# Design review: a minibinder for a DUF551 domain-containing protein

The target was a DUF551 domain-containing protein from Lachnospiraceae, possibly one domain of the full protein.

Target sequence: MNTLEKILEEIKRIEDEYCYEVHSPMFCMGTCSMAADVKEIIYSHMKEISDDGWIPVDERLPEVPEGTEYDNCPEFNVTIKGASKATTLKYAPDGTWFDDSGEVYNVMAWQPLPEPYRPEEG

Starting binder sequence: SELEKLIEELYEGTKEFLVRLMKIFMKKGILSEDEARELIRDMEIARRMAKSPEEVMKLMKVVMEKLMAIALENEEELEEEEAEENN

Co-folded model of the target and the binder:
Amino acid sequence: MNTLEKILEEIKRIEDEYCYEVHSPMFCMGTCSMAADVKEIIYSHMKEISDDGWIPVDERLPEVPEGTEYDNCPEFNVTIKGASKATTLKYAPDGTWFDDSGEVYNVMAWQPLPEPYRPEEG
Amino acid sequence: SELEKLIEELYEGTKEFLVRLMKIFMKKGILSEDEARELIRDMEIARRMAKSPEEVMKLMKVVMEKLMAIALENEEELEEEEAEENN
């Protein structure tokens, strides 16, 4: 896990400590608002660093029309959490990433598939 | 006053988070002690200038953005150094 991911985990810990404690509502609003803003900055920065077309799931998810049947769900390149290679999965409007067998995976990032290669004709 | 109590509580919440974050960044080596001291002074100035809860959030957001700009630039430099070592 890289430095920015570790920082995001520490921020989550801070939020849990202060949002559940006996602090005033205004104090808790201050901590939570600032944490949300910082997380947004970190996510945007991680996108800039990995500007190779990958979109973190924490930043944005694909748009799929409500009621789309699983067979018709769009397919994307994905990075599965813990995997060393990218692969392809479908994304459903209920938020699940799945393969052709219906198995569900924990996805970190996604990108649109490239258009298929088309040979030039001379 | 009631308004001043709200301002103080909001300031203390935002300050607590940013100070905690600065400590994390210092432990990871992406924020120096001198940089942290400057940001603490910036927060003290923001508290003195704020006349409403909205101004607390606005002024403390400026401090937060400065902190993040410093830390993210330092983090990028650290990653560049690691990449050079791997070549």

All structures and outcomes here were predicted by computation, and none was measured in an experiment.

## 1. M68N

With M68N, the first candidate was predicted to bind far worse than the starting design, which remained the baseline. The methionine, in binder helix 3, had rested against the target's V38, I41 and I42. Asparagine kept V38 and I41 but no longer reached I42. A short, polar amide was probably a poor match for this hydrophobic patch.

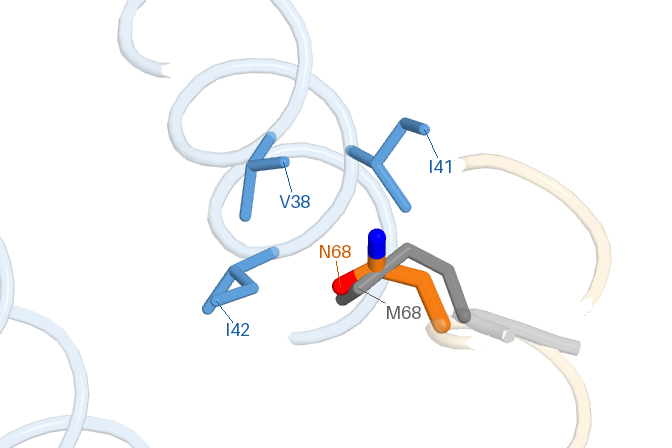
M68N beside target V38, I41 and I42, with the old side chain in gray, the new one in orange and the target's residues in blue. Dashes in these pictures mark polar contacts in a single prediction; only those that persist from model to model count as bonds in the text.

## 2. G13L

The G13L swap made predicted binding far worse and was dropped. Glycine in binder helix 1 had only grazed the target's F27, G30 and T31. Leucine pressed against target M26 and F27, with a backbone hydrogen bond to T31, and binder helix 3 gained contacts too. However, binder E12 and E16 lost F27, and binder E9 lost its hydrogen bond to target S24. The added bulk seems to have disturbed a close fit between the helices.

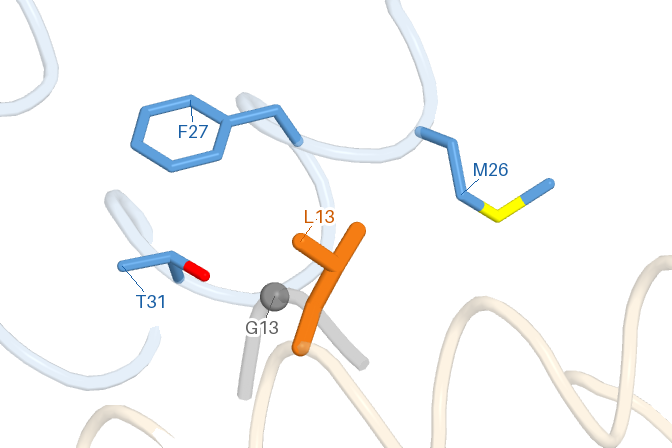
G13L with target M26, F27 and T31.

## 3. L10P + I30Y

This candidate was predicted to bind worse, so the baseline stood. Proline kept the leucine's contact with target M26. The tyrosine, in a binder loop, lay against target T3 and I7, where isoleucine had only brushed I7, while binder K28 shifted from I7 to T3. Proline cannot donate a backbone hydrogen bond and may have strained helix 1, but neither swap was tested alone.

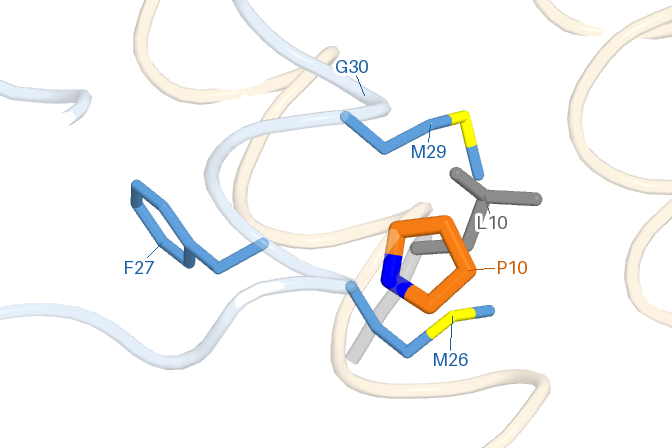
L10P with target M26, F27, M29 and G30.

## 4. E9H + E16Y

Predicted binding was about the same with E9H + E16Y, and neither helix 1 swap was kept. Histidine preserved the glutamate's hydrogen bond to target S24 and its contact with M26. Tyrosine at binder position 16 stayed against target F27 but gave up Y18. With the hydrogen bond intact, the design appeared to tolerate the loss of both negative charges.

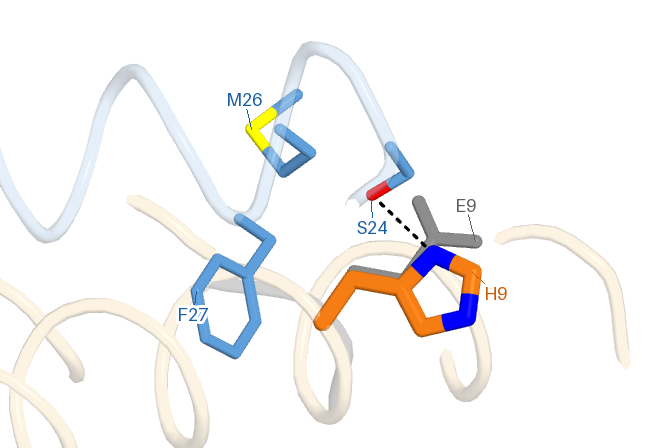
E9H with target S24, M26 and F27, the old binder laid onto the new pose.

## 5. E76T

E76T was predicted to bind about as well as the baseline and was not adopted. The glutamate in binder helix 3 had leaned on target H45 and formed a hydrogen bond with it, whereas threonine hardly reached it. That bond evidently added little, as is common for polar pairs at an interface's edge, where water competes.

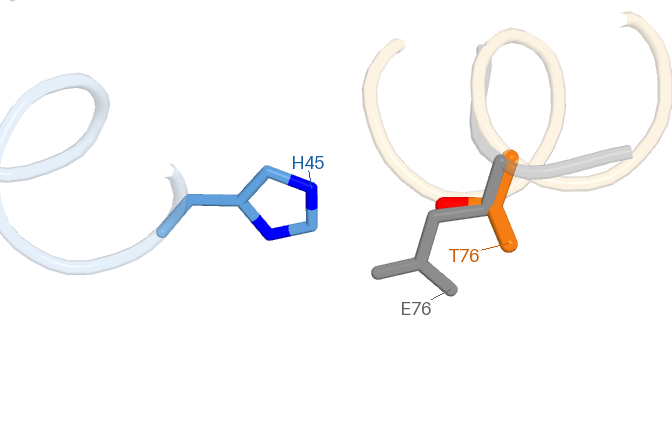
E76T with target H45.

## 6. F17K

The candidate carrying F17K was predicted to bind far worse and was set aside. The phenylalanine in binder helix 1 had sat among the target's I11, I14, T31, M34, A35 and V38. The lysine variant could not be placed reliably on the target, so its contacts were unknown. Putting a charge into this largely nonpolar pocket would be expected to cost dearly.

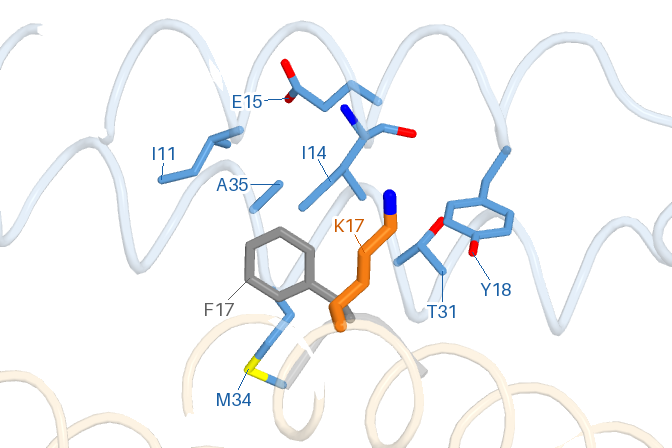
F17K with target I11, I14, E15, Y18, T31, M34 and A35, the variant laid onto the earlier design's pose.

## 7. E65D

Swapping E65 for aspartate left predicted binding essentially unchanged, and the baseline held. The glutamate in binder helix 3 had no lasting contact with the target, and aspartate merely skimmed target I41. Nearby, binder K61 gained a salt bridge to target D37, and binder M64 traded I41 for D37. These shifts brought no net benefit.

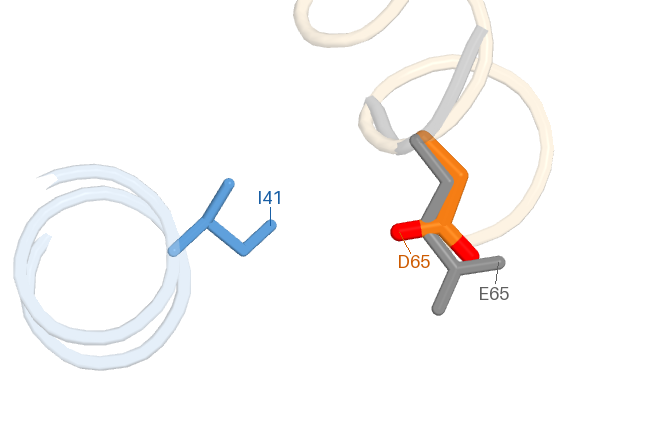
E65D with target I41.

## 8. L21Y

L21Y was predicted to bind far worse and went no further. The leucine in binder helix 1 had nestled against target I11 and V38, next to the pocket holding binder F17. With tyrosine, the binder's position on the target became uncertain. The space may have been too tight for a rigid ring and too nonpolar for its hydroxyl.

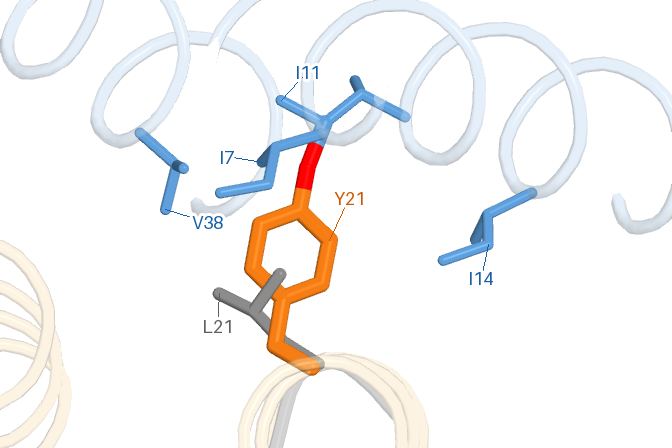
L21Y with target I7, I11, I14 and V38.

## 9. G13W

Tryptophan in place of G13 gave a candidate predicted to bind far worse, and glycine stayed. The large ring reached target Y18, M26 and F27, and its backbone formed a hydrogen bond to T31. As with leucine, binder E12 and E16 lost target F27, and this time binder F17 also lost target I11. The new contacts apparently came at the expense of the existing fit.

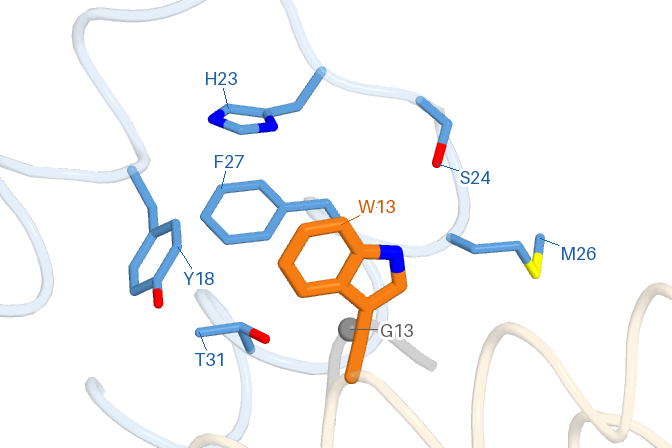
G13W with target Y18, H23, S24, M26, F27 and T31.

## 10. E12L + M64Y

Together, E12L and M64Y were predicted to bind worse than the baseline, and both were discarded. Leucine in helix 1 touched target F27, just as glutamate had. Tyrosine in helix 3 retained the methionine's contacts with target M34, V38 and I41 and added a hydrogen bond to D37. The contacts did not explain the decline, and either swap could have caused it.

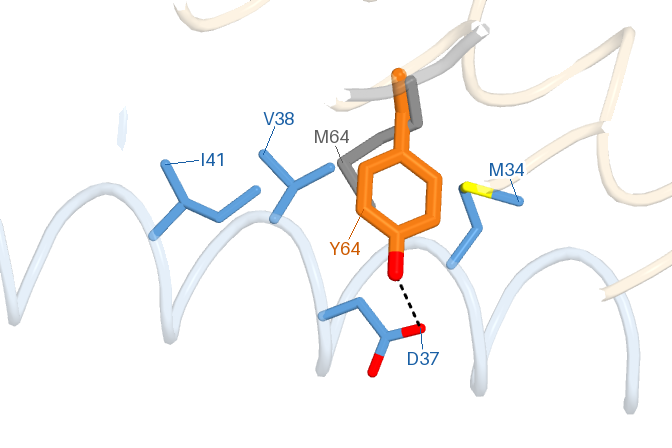
M64Y with target M34, D37, V38 and I41.

## 11. G13T

G13T, too, was predicted to bind far worse and was not kept. Where glycine had sat close to target F27, G30 and T31, threonine left the complex without a dependable arrangement. Small polar, aliphatic and aromatic replacements had now all fared badly, suggesting that the helices approached too closely here to accommodate them.

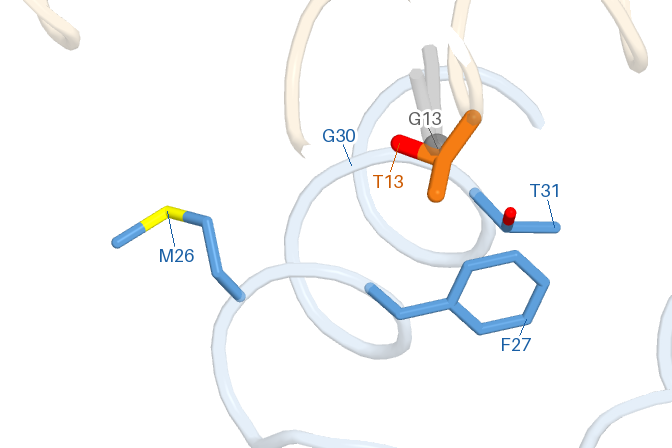
G13T with target M26, F27, G30 and T31.

## 12. L10A + E76A

The double alanine candidate was predicted to bind much like the baseline, which stayed in place. Alanine at binder position 10 still touched target M26, while alanine at 76 let go of target H45. Binder P53 picked up target M26, and binder M57 met M29 and G30, perhaps compensating for the smaller side chain at 10. The result agreed with E76T in suggesting that the bond to H45 was dispensable.

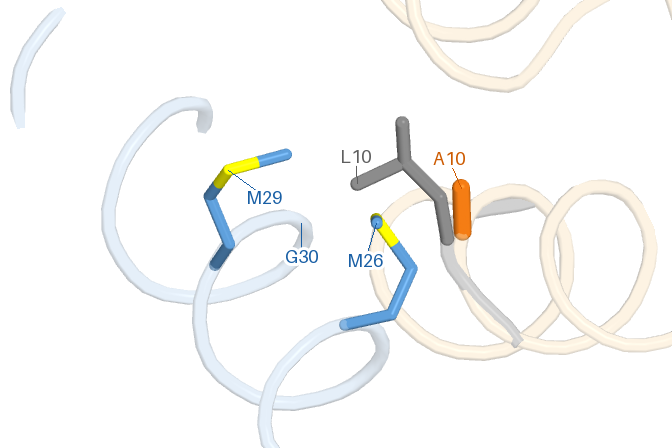
L10A with target M26, M29 and G30.

## 13. E9I + M64Y

For E9I + M64Y, predicted binding was far worse, and the pair was dropped. The model found no trustworthy placement for the binder. Isoleucine could not have made the glutamate's side-chain hydrogen bond to target S24, and tyrosine may have crowded the methionine's site against target M34, V38 and I41. M64Y had now appeared in two poorer candidates, though never alone.

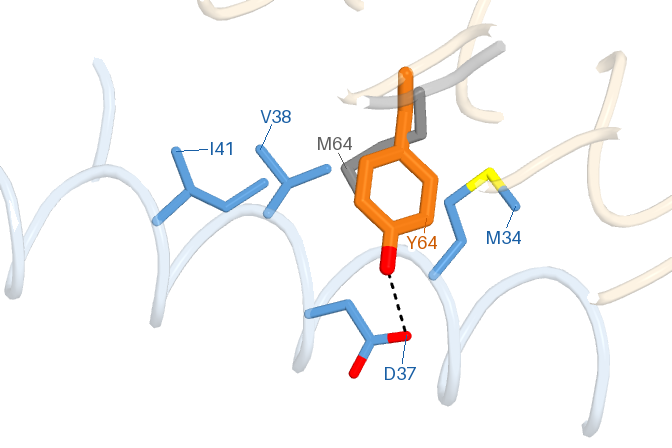
M64Y with target M34, D37, V38 and I41.

## 14. F17A

Trimming F17 to alanine produced a candidate predicted to bind far worse, so the phenylalanine remained. Alanine held on to target T31 and M34 but lost I11, I14, A35 and V38. New hydrogen bonds, from binder R20 to target Y18 and from the binder G13 backbone to target T31, did not make up the difference. Since no charge was introduced here, the pocket seemed to need filling as well as a nonpolar occupant.

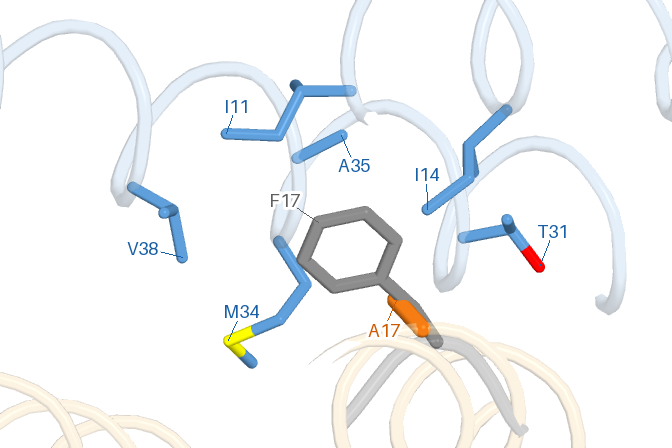
F17A with target I11, I14, T31, M34, A35 and V38.

## 15. E9K + E65K

This pair of charge reversals made no real difference to predicted binding and was not carried forward. Lysine at binder position 9 lost the hydrogen bond to target S24 and only skirted S24, M26 and F27. Lysine at 65, like the glutamate, made no consistent contact. Binder K61 gained target M34 and a salt bridge to D37. The bond to S24 therefore looked optional, although gains and losses may have cancelled.

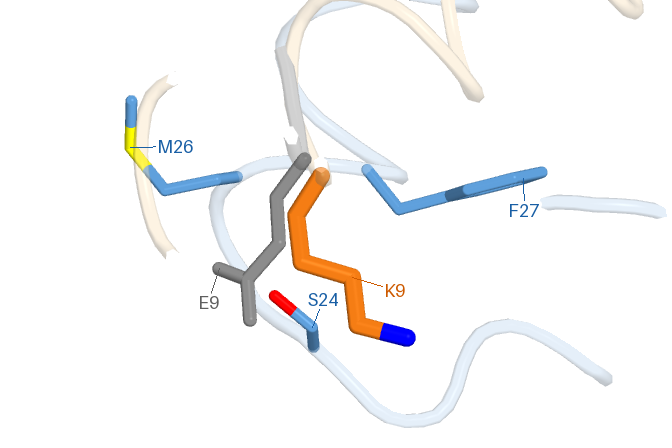
E9K with target S24, M26 and F27.

## 16. E65K + E75L

E65K + E75L was predicted to bind better and became the new baseline. Both swaps were in binder helix 3. Leucine at 75 met target T3 and L4, as glutamate had, but offered them a nonpolar surface. Lysine at 65 again stayed clear of the target, while binder K61 gained target M34 and the salt bridge to D37. Binder M57 reached target S33, and binder E76 slipped away from target H45.

A better hydrophobic match at 75 was a plausible cause, and removing negative charge may also have suited this acidic target. Neither swap was isolated, so the credit belonged to the pair.

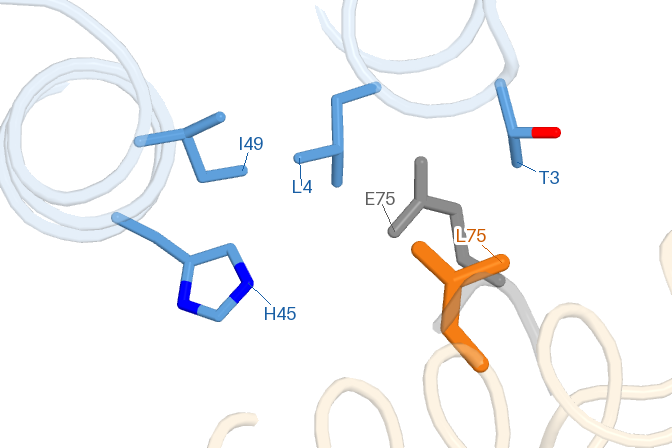
E75L with target T3, L4, H45 and I49.

## 17. L10A + F17I

Against the new baseline, L10A + F17I was predicted to bind worse and was left behind. Alanine again kept target M26. Isoleucine at binder position 17 retained target T31, M34 and A35 but fell short of I11, I14 and V38. Because L10A had been tolerated in candidate 12, the incompletely filled pocket was the likelier cause, though the swaps were not separated.

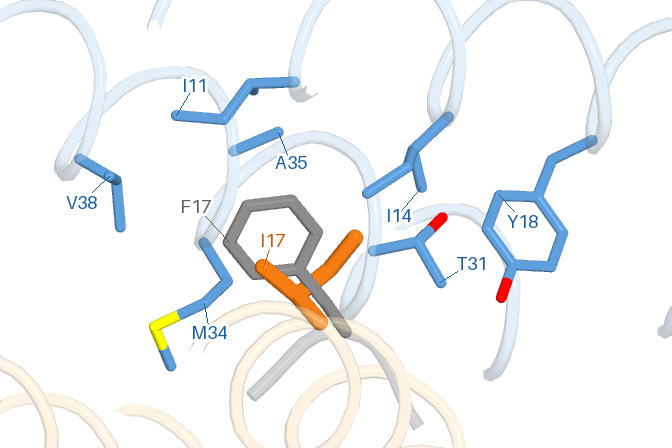
F17I with target I11, I14, Y18, T31, M34, A35 and V38.

## 18. E16D

Shortening E16 to aspartate gave a candidate predicted to bind better, and it took over as the baseline. In the preceding baseline, this helix 1 glutamate had touched target Y18 and F27 and formed a hydrogen bond to Y18. Aspartate did the same, so the differences lay with its neighbors. Binder R20 and the backbone of binder F17 each gained a hydrogen bond to target Y18, and R20 formed a salt bridge with target E21. The shorter side chain may have let this polar network settle without disturbing the hydrophobic core.

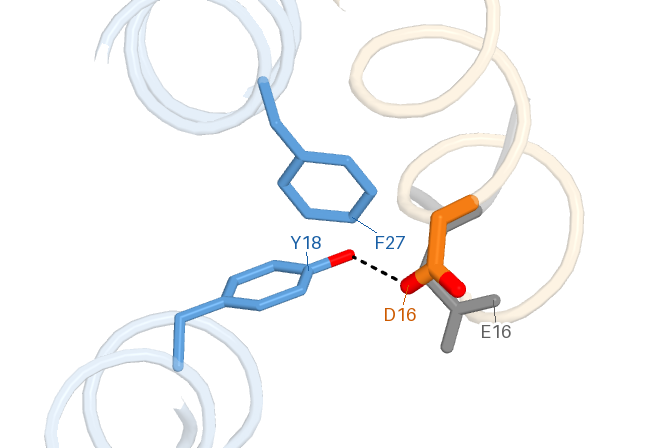
E16D with target Y18 and F27.

## 19. K28F + L75N

With K28F + L75N, the binder was predicted to bind about equally well, and the baseline was retained. Phenylalanine in helix 1 spread across target T3, K6, I7 and E10, where lysine had touched only I7. Asparagine at binder position 75 kept target T3 but lost L4, and binder K61 gained a hydrogen bond to target S33. A gain at 28 may have offset a loss at 75, or both swaps may have mattered little.

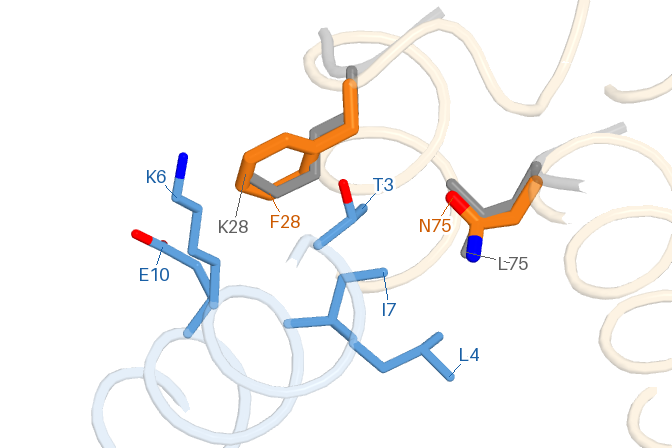
K28F + L75N with target T3, L4, K6, I7 and E10.

## The resulting design

The best design was candidate 18, carrying E16D + E65K + E75L. It was predicted to bind far better than the starting design, and its interface was modelled with confidence.

Final binder sequence: SELEKLIEELYEGTKDFLVRLMKIFMKKGILSEDEARELIRDMEIARRMAKSPEEVMKLMKVVMKKLMAIALENLEELEEEEAEENN

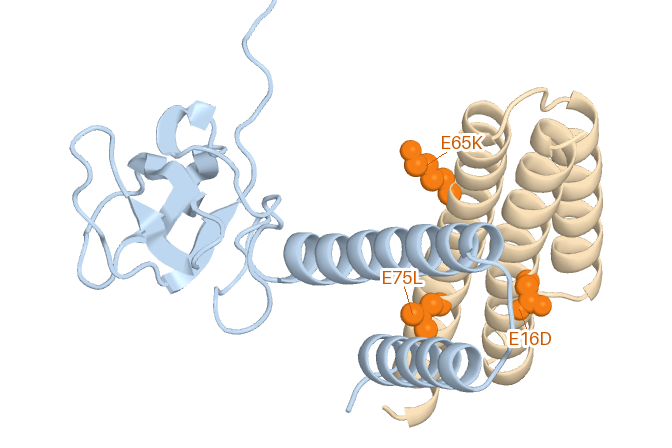
The whole final complex, with the target in pale blue, the binder in pale orange and the side chains changed by E16D + E65K + E75L as orange spheres.

## What the predictions favor for this target

The predictions favored a closely fitted hydrophobic core on binder helices 1 and 3. Binder position 17 did best with phenylalanine, filling the pocket lined by target I11, I14, T31, M34, A35 and V38. Leucine suited binder position 21 against target I11 and V38, and methionine suited 68 against target V38, I41 and I42. Glycine was strongly preferred at binder position 13. Methionine was the safer choice at 64, though the evidence came only from paired swaps.

Around that core, the models favored aspartate at binder position 16, where it joined binder R20 in a polar network around target Y18 and E21. They also favored binder L75, against target T3 and L4, in combination with K65. Binder positions 9 and 76 tolerated losing their hydrogen bonds.

The changes to avoid were bulk at binder position 13, a smaller or charged residue at 17, tyrosine at 21, a short polar residue at 68 and, less certainly, proline at 10 or tyrosine at 64. Extra contacts alone did not improve predicted binding, particularly when they displaced existing ones.